# Designing a minibinder against a Jannaschia CcdB family protein

The target is a CcdB family protein from Jannaschia, or possibly one domain of it. Its binding site combines loops, strands and a helix, and is faced by two helices of a 93-residue binder.

Target sequence: MTDRPRQWHIHRNLVSGGLILVIQSDLLDEIGSRLVVPVYKRSIAPNAAKLLSPVVMRGDEVFVAFPLHAAAIRTSEIGPFVASAEDARDDVTRALDLILSGV

Starting binder: SAEYFYSLSASLALSIYRFAKKMIEAGNPHYKKIIQILKEFQESQIDIVEDFRQKVKNGELDEDELEELEQEVAQQMESTYEEALAKLEELAQ

The predicted pose of the binder on its target:
């Protein structure tokens, strides 16, 4: 029994080995793909304005989501759960809104 | 580059998903049809980008060939978006 990936959860990407944040609404969980954004260590993340690279996970290192590299991937490519980024939902949503509307 | 097309794909998906989500939240009676339209849209977008990556990886494309491929890819992505949006708009009436 495979649990469906949930919005605002960070998972391992089975193809790239990197981290991904699910941004797709759980209302659309019957679709066999998920909109995701990559999650990078801030020290190696591509340059972008801070509003476009919100912090989504903290520990010994700081991790940021990078919505400019958002992509859709098949659910078969989504690996183990890593963490919940629910606390960052407003910051990530703001970044996505900026990409869509430019305001 | 492939990063550009991932960004374009994500922007189109975010737009059409927000439209579809609003329709569902407003009680649109066509939930299953809305989901099917989105499934077909996303599968098309994924296939287009994966095909682009394979052509670049496997081919020795010169600058002109790559530019032509990139224009073709952008057109395919926009066309599938417009088709999906038109289908959703019919269900919104």
């Amino acid at each position: 029994m495979t649990d469906r990936p949930r919005q605002w959860h960070i998972h391992r990407n089975l193809v790239s080995g990197g981290l991904i944040l699910v941004i797709q609404s759980d209302l659309l969980d019957e679709i066999g793909s998920r909109l995701v954004v990559p999650v990078y260590k801030r020290s190696i993340a591509p340059n972008a304005a801070k509003l476009l690279s919100p912090v989504v996970m903290r520990g010994d290192e700081v991790f940021v989501a990078f919505p400019l590299h958002a992509a859709a991937i098949r659910t078969s490519e989504i690996g183990p759960f890593v963490a919940s980024a629910e606390d960052a939902r407003d910051d990530v949503t703001r970044a996505l809104d900026l990409i869509l509307s430019g305001v | 580059s492939a990063e550009y097309f991932y960004s374009l794909s994500a922007s189109l998906a975010l737009s059409i998903y927000r439209f579809a989500k609003k329709m569902i939240e407003a009680g649109n009676p066509h939930y299953k049809k809305i989901i099917q339209i989105l499934k077909e849209f996303q599968e098309s977008q994924i296939d287009i980008v994966e095909d682009f990556r394979q052509k670049v990886k496997n081919g020795e494309l010169d600058e002109d060939e790559l530019e032509e491929l990139e224009q073709e890819v952008a057109q395919q992505m926009e066309s599938t978006y417009e088709e999906a949006l038109a289908k959703l708009e019919e269900l919104a009436q």

All structures here are computed, and changes in binding reflect how a prediction rates each interface; nothing is measured. Each candidate is built on the parent, the best design so far, and its replacements carry forward only if it becomes the new parent. Every replacement is in the binder.

## Helix 1 and its neighbours

Q: Binder A10 rests on target A70, and binder Y17 on target Q24, L28, I31 and L35. With A10K+Y17S, is the predicted hold any different?

A: Yes, it is predicted to be far weaker, and no reliable pose emerges. Lysine may crowd a close contact, or serine may leave a gap; the two cannot be separated.

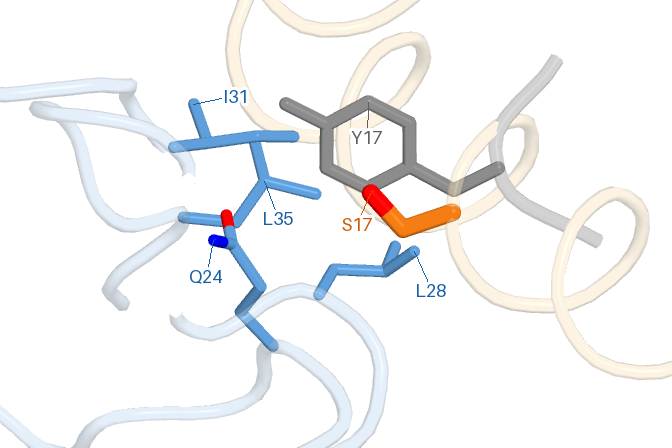
Y17S overlaid on the parent's pose near target Q24, L28, I31 and L35, with the old side chain gray, the new one orange and target residues blue. Dashes in these pictures mark polar contacts in a single prediction; some don't hold up in repeat predictions, and the text doesn't count them.

Q: Binder Y6 grazes target A70, L14 packs against target L35, L96 and L100, and Q54 has no steady partner. Would Y6M+L14I+Q54E be expected to raise or lower binding?

A: Raise it, by prediction, and this becomes the parent. M6 grazes target A70 and A71, I14 packs only against target L100, and E54 stays clear. These contacts do not explain the gain.

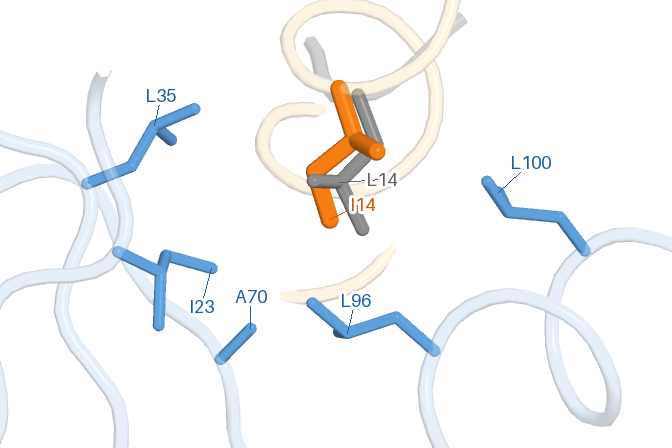
L14I beside target L35, L96 and L100.

Q: Binder S11 skims target L100, I14 packs against it, and Y31 hydrogen-bonds to the target L27 backbone. How does S11F+I14V+Y31W rate?

A: Harmful to predicted binding. F11 reaches target L68, A70, I99 and L100, but V14 only brushes the surface and W31 loses contact. The added ring may not compensate for looser packing elsewhere.

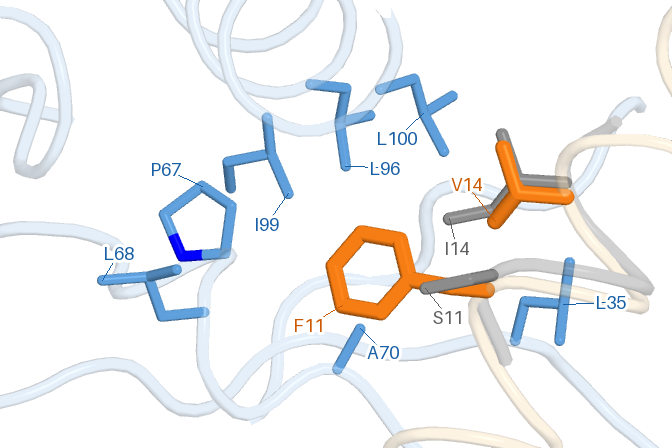
S11F and I14V near target L68, A70, I99 and L100.

Q: Binder A13 touches target L35, and Y17 covers target Q24, L28, I31 and L35. What is the expected effect of A13F+Y17R?

A: It is expected to diminish binding greatly, with no dependable pose. Two large side chains a helical turn apart may compete for space, or arginine's charge may suit this patch poorly.

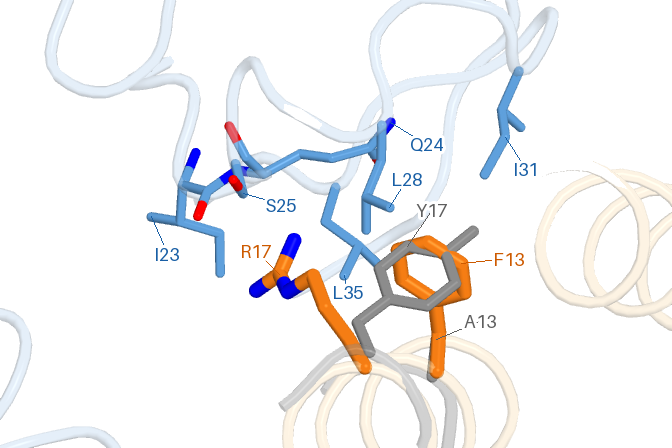
Y17R and A13F overlaid on the parent's pose near target Q24, L28, I31 and L35.

## The edges of the interface

Q: Binder I24 lightly touches target L27 and L28. Does I24M change the modelled hold?

A: Not really, by prediction. Flexible M24 settles against target L27, but this peripheral contact apparently adds little.

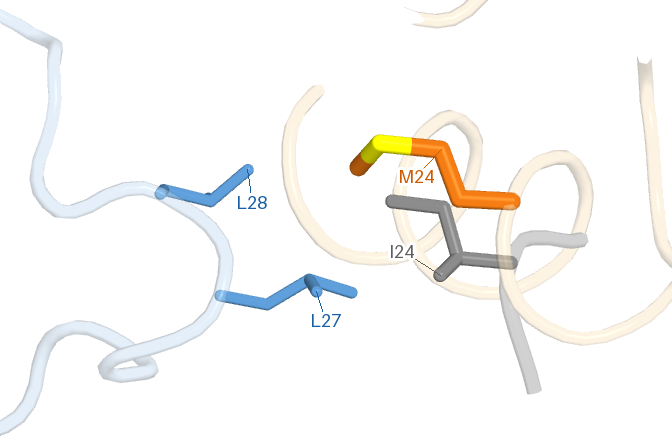
I24M beside target L27 and L28.

Q: Binder M6 grazes target A70 and A71, and S11 grazes target L100. Would M6Q+S11D raise or lower predicted binding?

A: Probably neither. Q6 packs against target A71, while D11 still only skims target L100. Both positions may be exposed enough to tolerate polar groups.

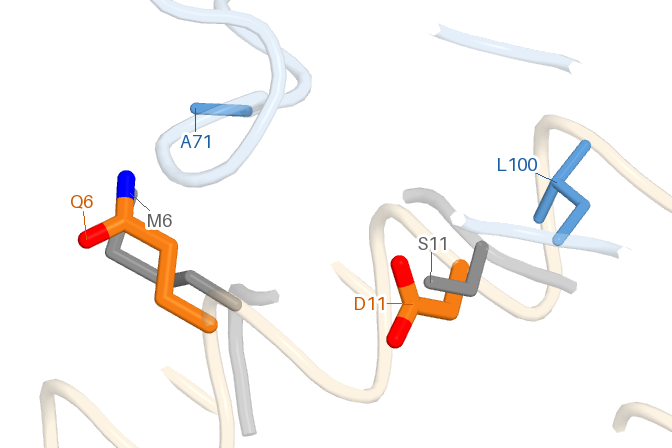
M6Q and S11D with target A71 and L100.

Q: Binder Y31 hydrogen-bonds to the target L27 backbone. How would you rate Y31H?

A: Neutral for predicted binding. H31 just brushes target L27, and binder K39 picks up target E30. The hydrogen bond seems dispensable, so its loss is a weak explanation for the S11F+I14V+Y31W result.

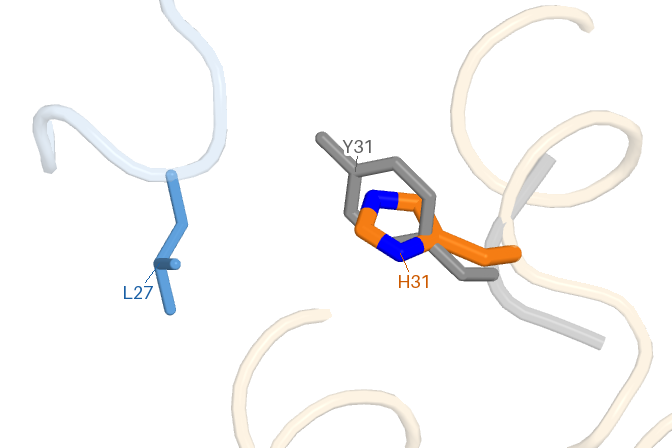
Y31H beside target L27.

## Around target Q24 and I31

Q: Binder Y17 covers target Q24, L28, I31 and L35, L38 touches target L28, and Q42 touches target I31. What should Y17F+L38F+Q42H do?

A: It is expected to diminish binding sharply, and its placement is uncertain. Losing the tyrosine hydroxyl could matter, as could fitting new rings at 38 and 42.

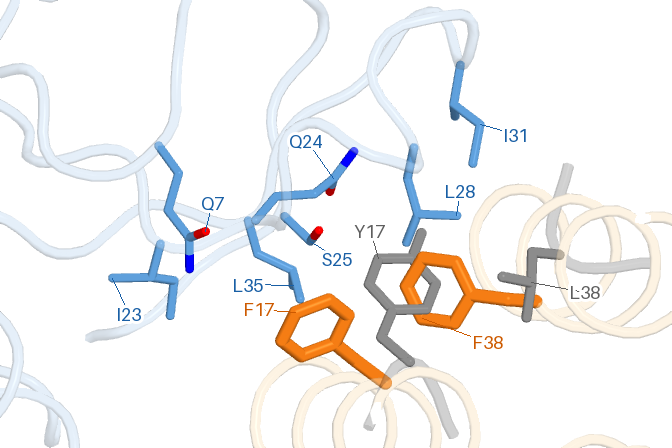
Y17F and L38F near target Q24, L28, I31 and L35.

Q: Binder Q42 lies against target I31. With Q42R alone, is the binder predicted to hold on differently?

A: Yes, the predicted hold is far weaker, with no trustworthy pose. This loss belongs to one replacement. Arginine is plausibly too long, or too costly to bury, where glutamine fits.

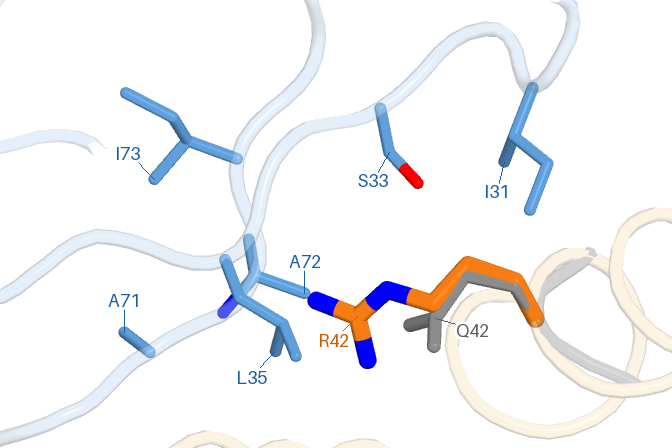
Q42R overlaid on the parent's pose near target I31, S33 and A72.

Q: Binder I14 contacts target L100, Y17 contacts target Q24, L28, I31 and L35, and I24 skims target L27 and L28. Would I14L+Y17L+I24W be expected to raise or lower binding?

A: Lower it greatly, the prediction suggests, leaving no convincing pose. L14 works in the starting design, so suspicion falls more on the wholly nonpolar L17 or the bulky W24.

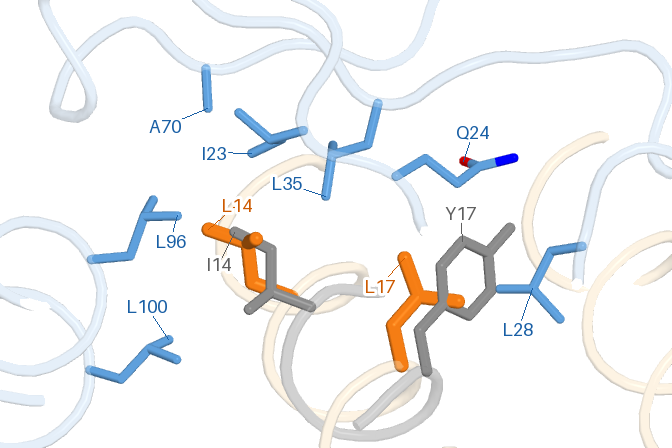
I14L and Y17L near target Q24, L28, L35 and L100.

## Along both helices

Q: Binder M6 grazes target A70 and A71, I24 grazes target L27 and L28, and D47 grazes target R74. How does M6Q+I24V+D47G rate?

A: Neutral, as modelled. Q6 meets target A71, V24 meets target L27, and G47 touches nothing steadily. Binder K32 gains a salt bridge with target E30. D47's light contact appears expendable here.

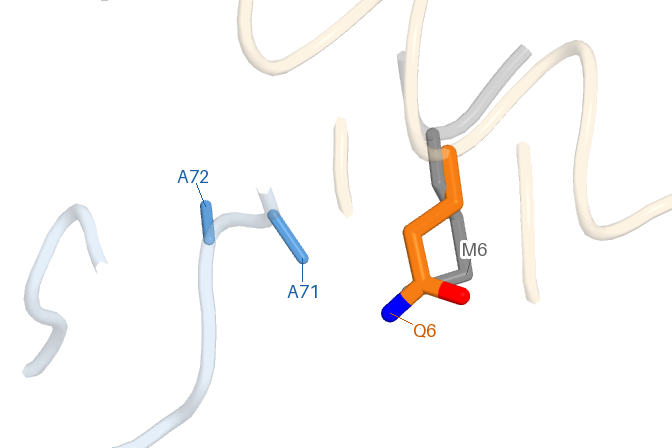
M6Q beside target A71 and A72.

Q: Binder S11 skims target L100, and Y17 packs against target Q24, L28, I31 and L35. What is expected of S11T+Y17E?

A: It is expected to enhance binding greatly, making this the parent. E17 keeps target Q24, L28 and L35 and hydrogen-bonds to the target S25 backbone, while T11 only grazes target I99 and L100. Binder M6, A10 and I14 gain target H69, L68 and A70 respectively, and binder A13 loses target L35. A carboxylate anchored to the backbone may reseat helix 1, although T11's share is not isolated.

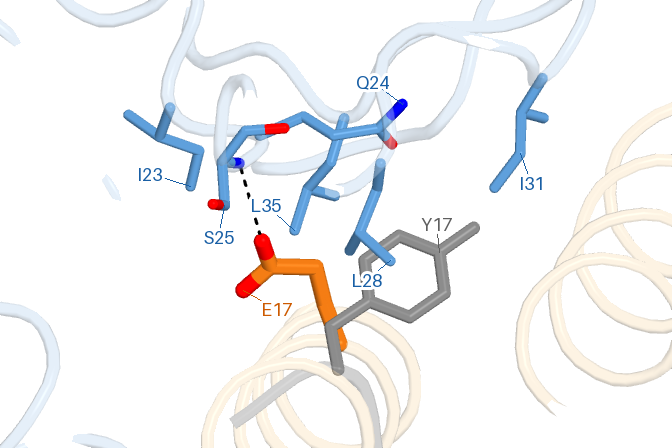
Y17E among target Q24, S25, L28 and L35.

Q: Binder L38 packs against target L28 and I31. Does L38Y alter the modelled hold?

A: Yes, it is predicted to hold better, and becomes the parent. Y38 keeps both contacts and adds packing and a hydrogen bond with target Q24. Binder A20 gains target L28, while binder I35 shifts from target L28 to E30. Tyrosine probably suits this mixed surface by offering both a ring and a polar tip.

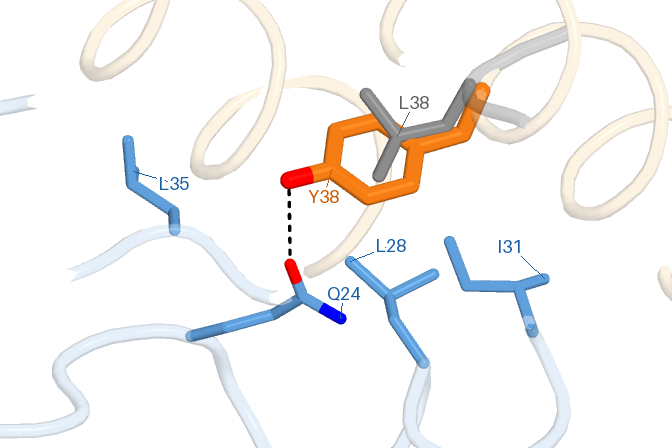
L38Y with target Q24, L28 and I31.

## Outer positions and the binder's loop

Q: Binder E3 skims target F66, L68 and H69, A13 again touches target L35, and K21 touches target S25. Would E3R+A13V+K21R raise or lower predicted binding?

A: Probably neither. R3 grazes target P46, V13 adds target A70, and R21 keeps target S25. Binder Q42 also meets target S33. Arginine preserves lysine's charge and reach, and the other shifts seem minor.

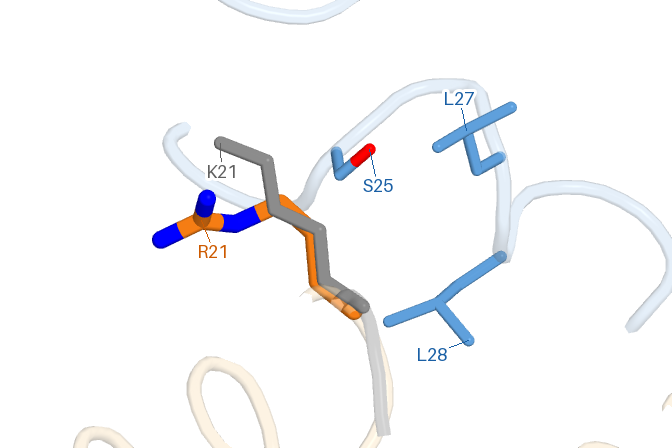
K21R near target S25, L27 and L28.

Q: Binder G59 sits in a loop with no steady target contact. How does G59L rate?

A: Neutral, by prediction. L59 also stays clear of the target, which probably explains the result. Elsewhere, binder E3 gains a hydrogen bond to target H69.

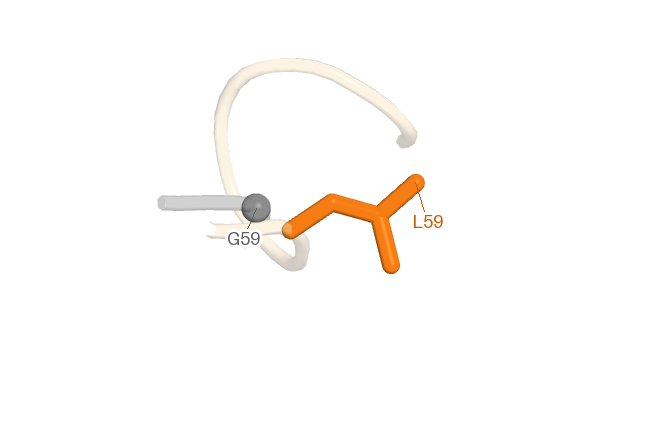
G59L, with no target residue close enough to draw.

## Around target L28 and L35

Q: Binder A13 rests on target L35, and I24 on target L27. What is the expected effect of A13Q+I24V?

A: Essentially none. Both replacements keep those partners, suggesting tolerant positions. Binder E3 and R18 gain hydrogen bonds to target H69 and the target T93 backbone, respectively, and binder Q42 meets target S33, while binder I35 leaves target E30.

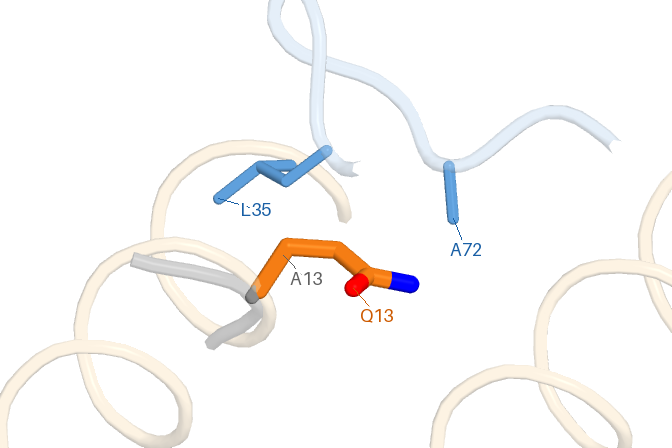
A13Q beside target L35 and A72.

Q: Binder E17 packs against target Q24, L28 and L35 and bonds to the target S25 backbone; binder E25 and I35 touch target L27 and E30. Does E17Q+E25G+I35A change the computed hold?

A: Yes, it is predicted to loosen greatly. Q17 bonds to the backbone of target I23 and S25 but leaves target L35; G25 loses contact, and A35 only grazes target L28. The contacts that binder M6, A10 and I14 gained with S11T+Y17E disappear. The charge at 17 may matter, but helix-weakening glycine and the smaller A35 could also be responsible.

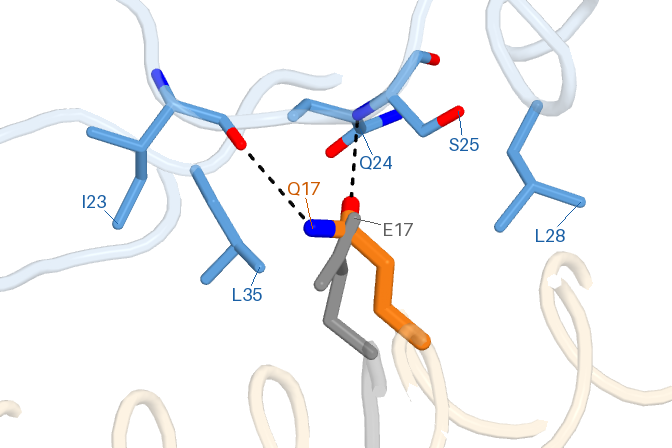
E17Q near target I23, Q24, S25 and L28.

Q: Binder A13 touches target L35, while Y38 packs against target Q24, L28 and I31 and hydrogen-bonds to Q24. Would A13L+Y38V be expected to raise or lower binding?

A: Probably neither. V38 retains only target L28, which binder A20 loses. L13 spreads across target L35, A71 and A72, and binder E3 bonds to target H69. The added packing may offset the lost tyrosine, so Y38 looks helpful without being essential.

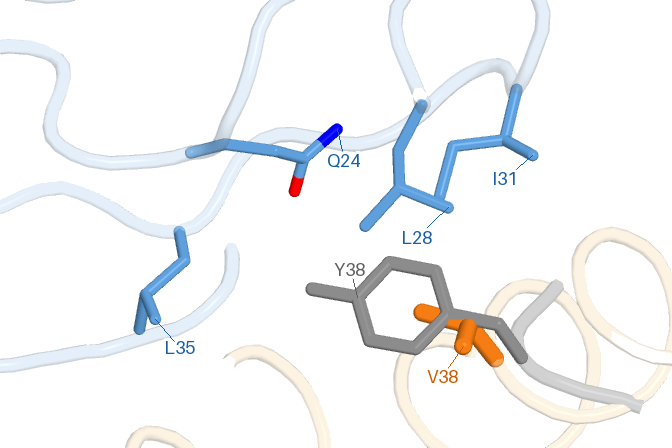
Y38V with target Q24, L28 and I31.

## The assembled interface

The best design carries Y6M+S11T+L14I+Y17E+L38Y+Q54E. Its interface is confidently modelled, and its predicted binding is far better than the starting design's.

Final binder: SAEYFMSLSATLAISIERFAKKMIEAGNPHYKKIIQIYKEFQESQIDIVEDFREKVKNGELDEDELEELEQEVAQQMESTYEEALAKLEELAQ

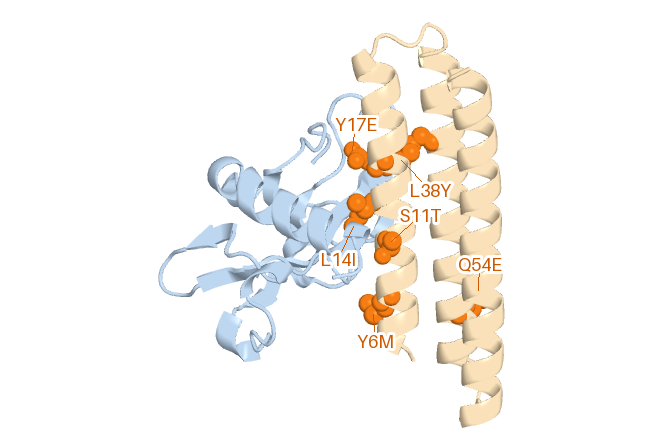
The final complex, with the target pale blue, the binder pale orange and side chains that differ from the start as orange spheres.

## What the target wants

The predictions favor a nonpolar face on binder helix 1, with a small A10 against target L68 and A70, and I14 against target A70, L96, I99 and L100. At binder 17 they favor glutamate, as tested alongside T11, reaching the target S25 backbone. Every candidate with serine, arginine, phenylalanine, leucine or glutamine there fares far worse, though always with other replacements.

On helix 2 they favor Y38 and Q42, which combine packing with hydrogen bonds to target Q24; Q42 also bonds to target S33. Binder I46 packs along target A72, I73 and R74. Salt bridges join binder R18 to target D97, and binder D47 and E50 to target R74, although D47 appears dispensable and E50 also lies near the like-charged target E77.

Binder positions 6, 13, 24, 31 and 59 accept some variety, and extra contacts there do not reliably improve predicted binding. The clearest thing to avoid is arginine at binder 42. The combined replacements also counsel caution with lysine at 10, bulky rings at 11, 13 or 24, and trimming the side chains at 14, 25 or 35.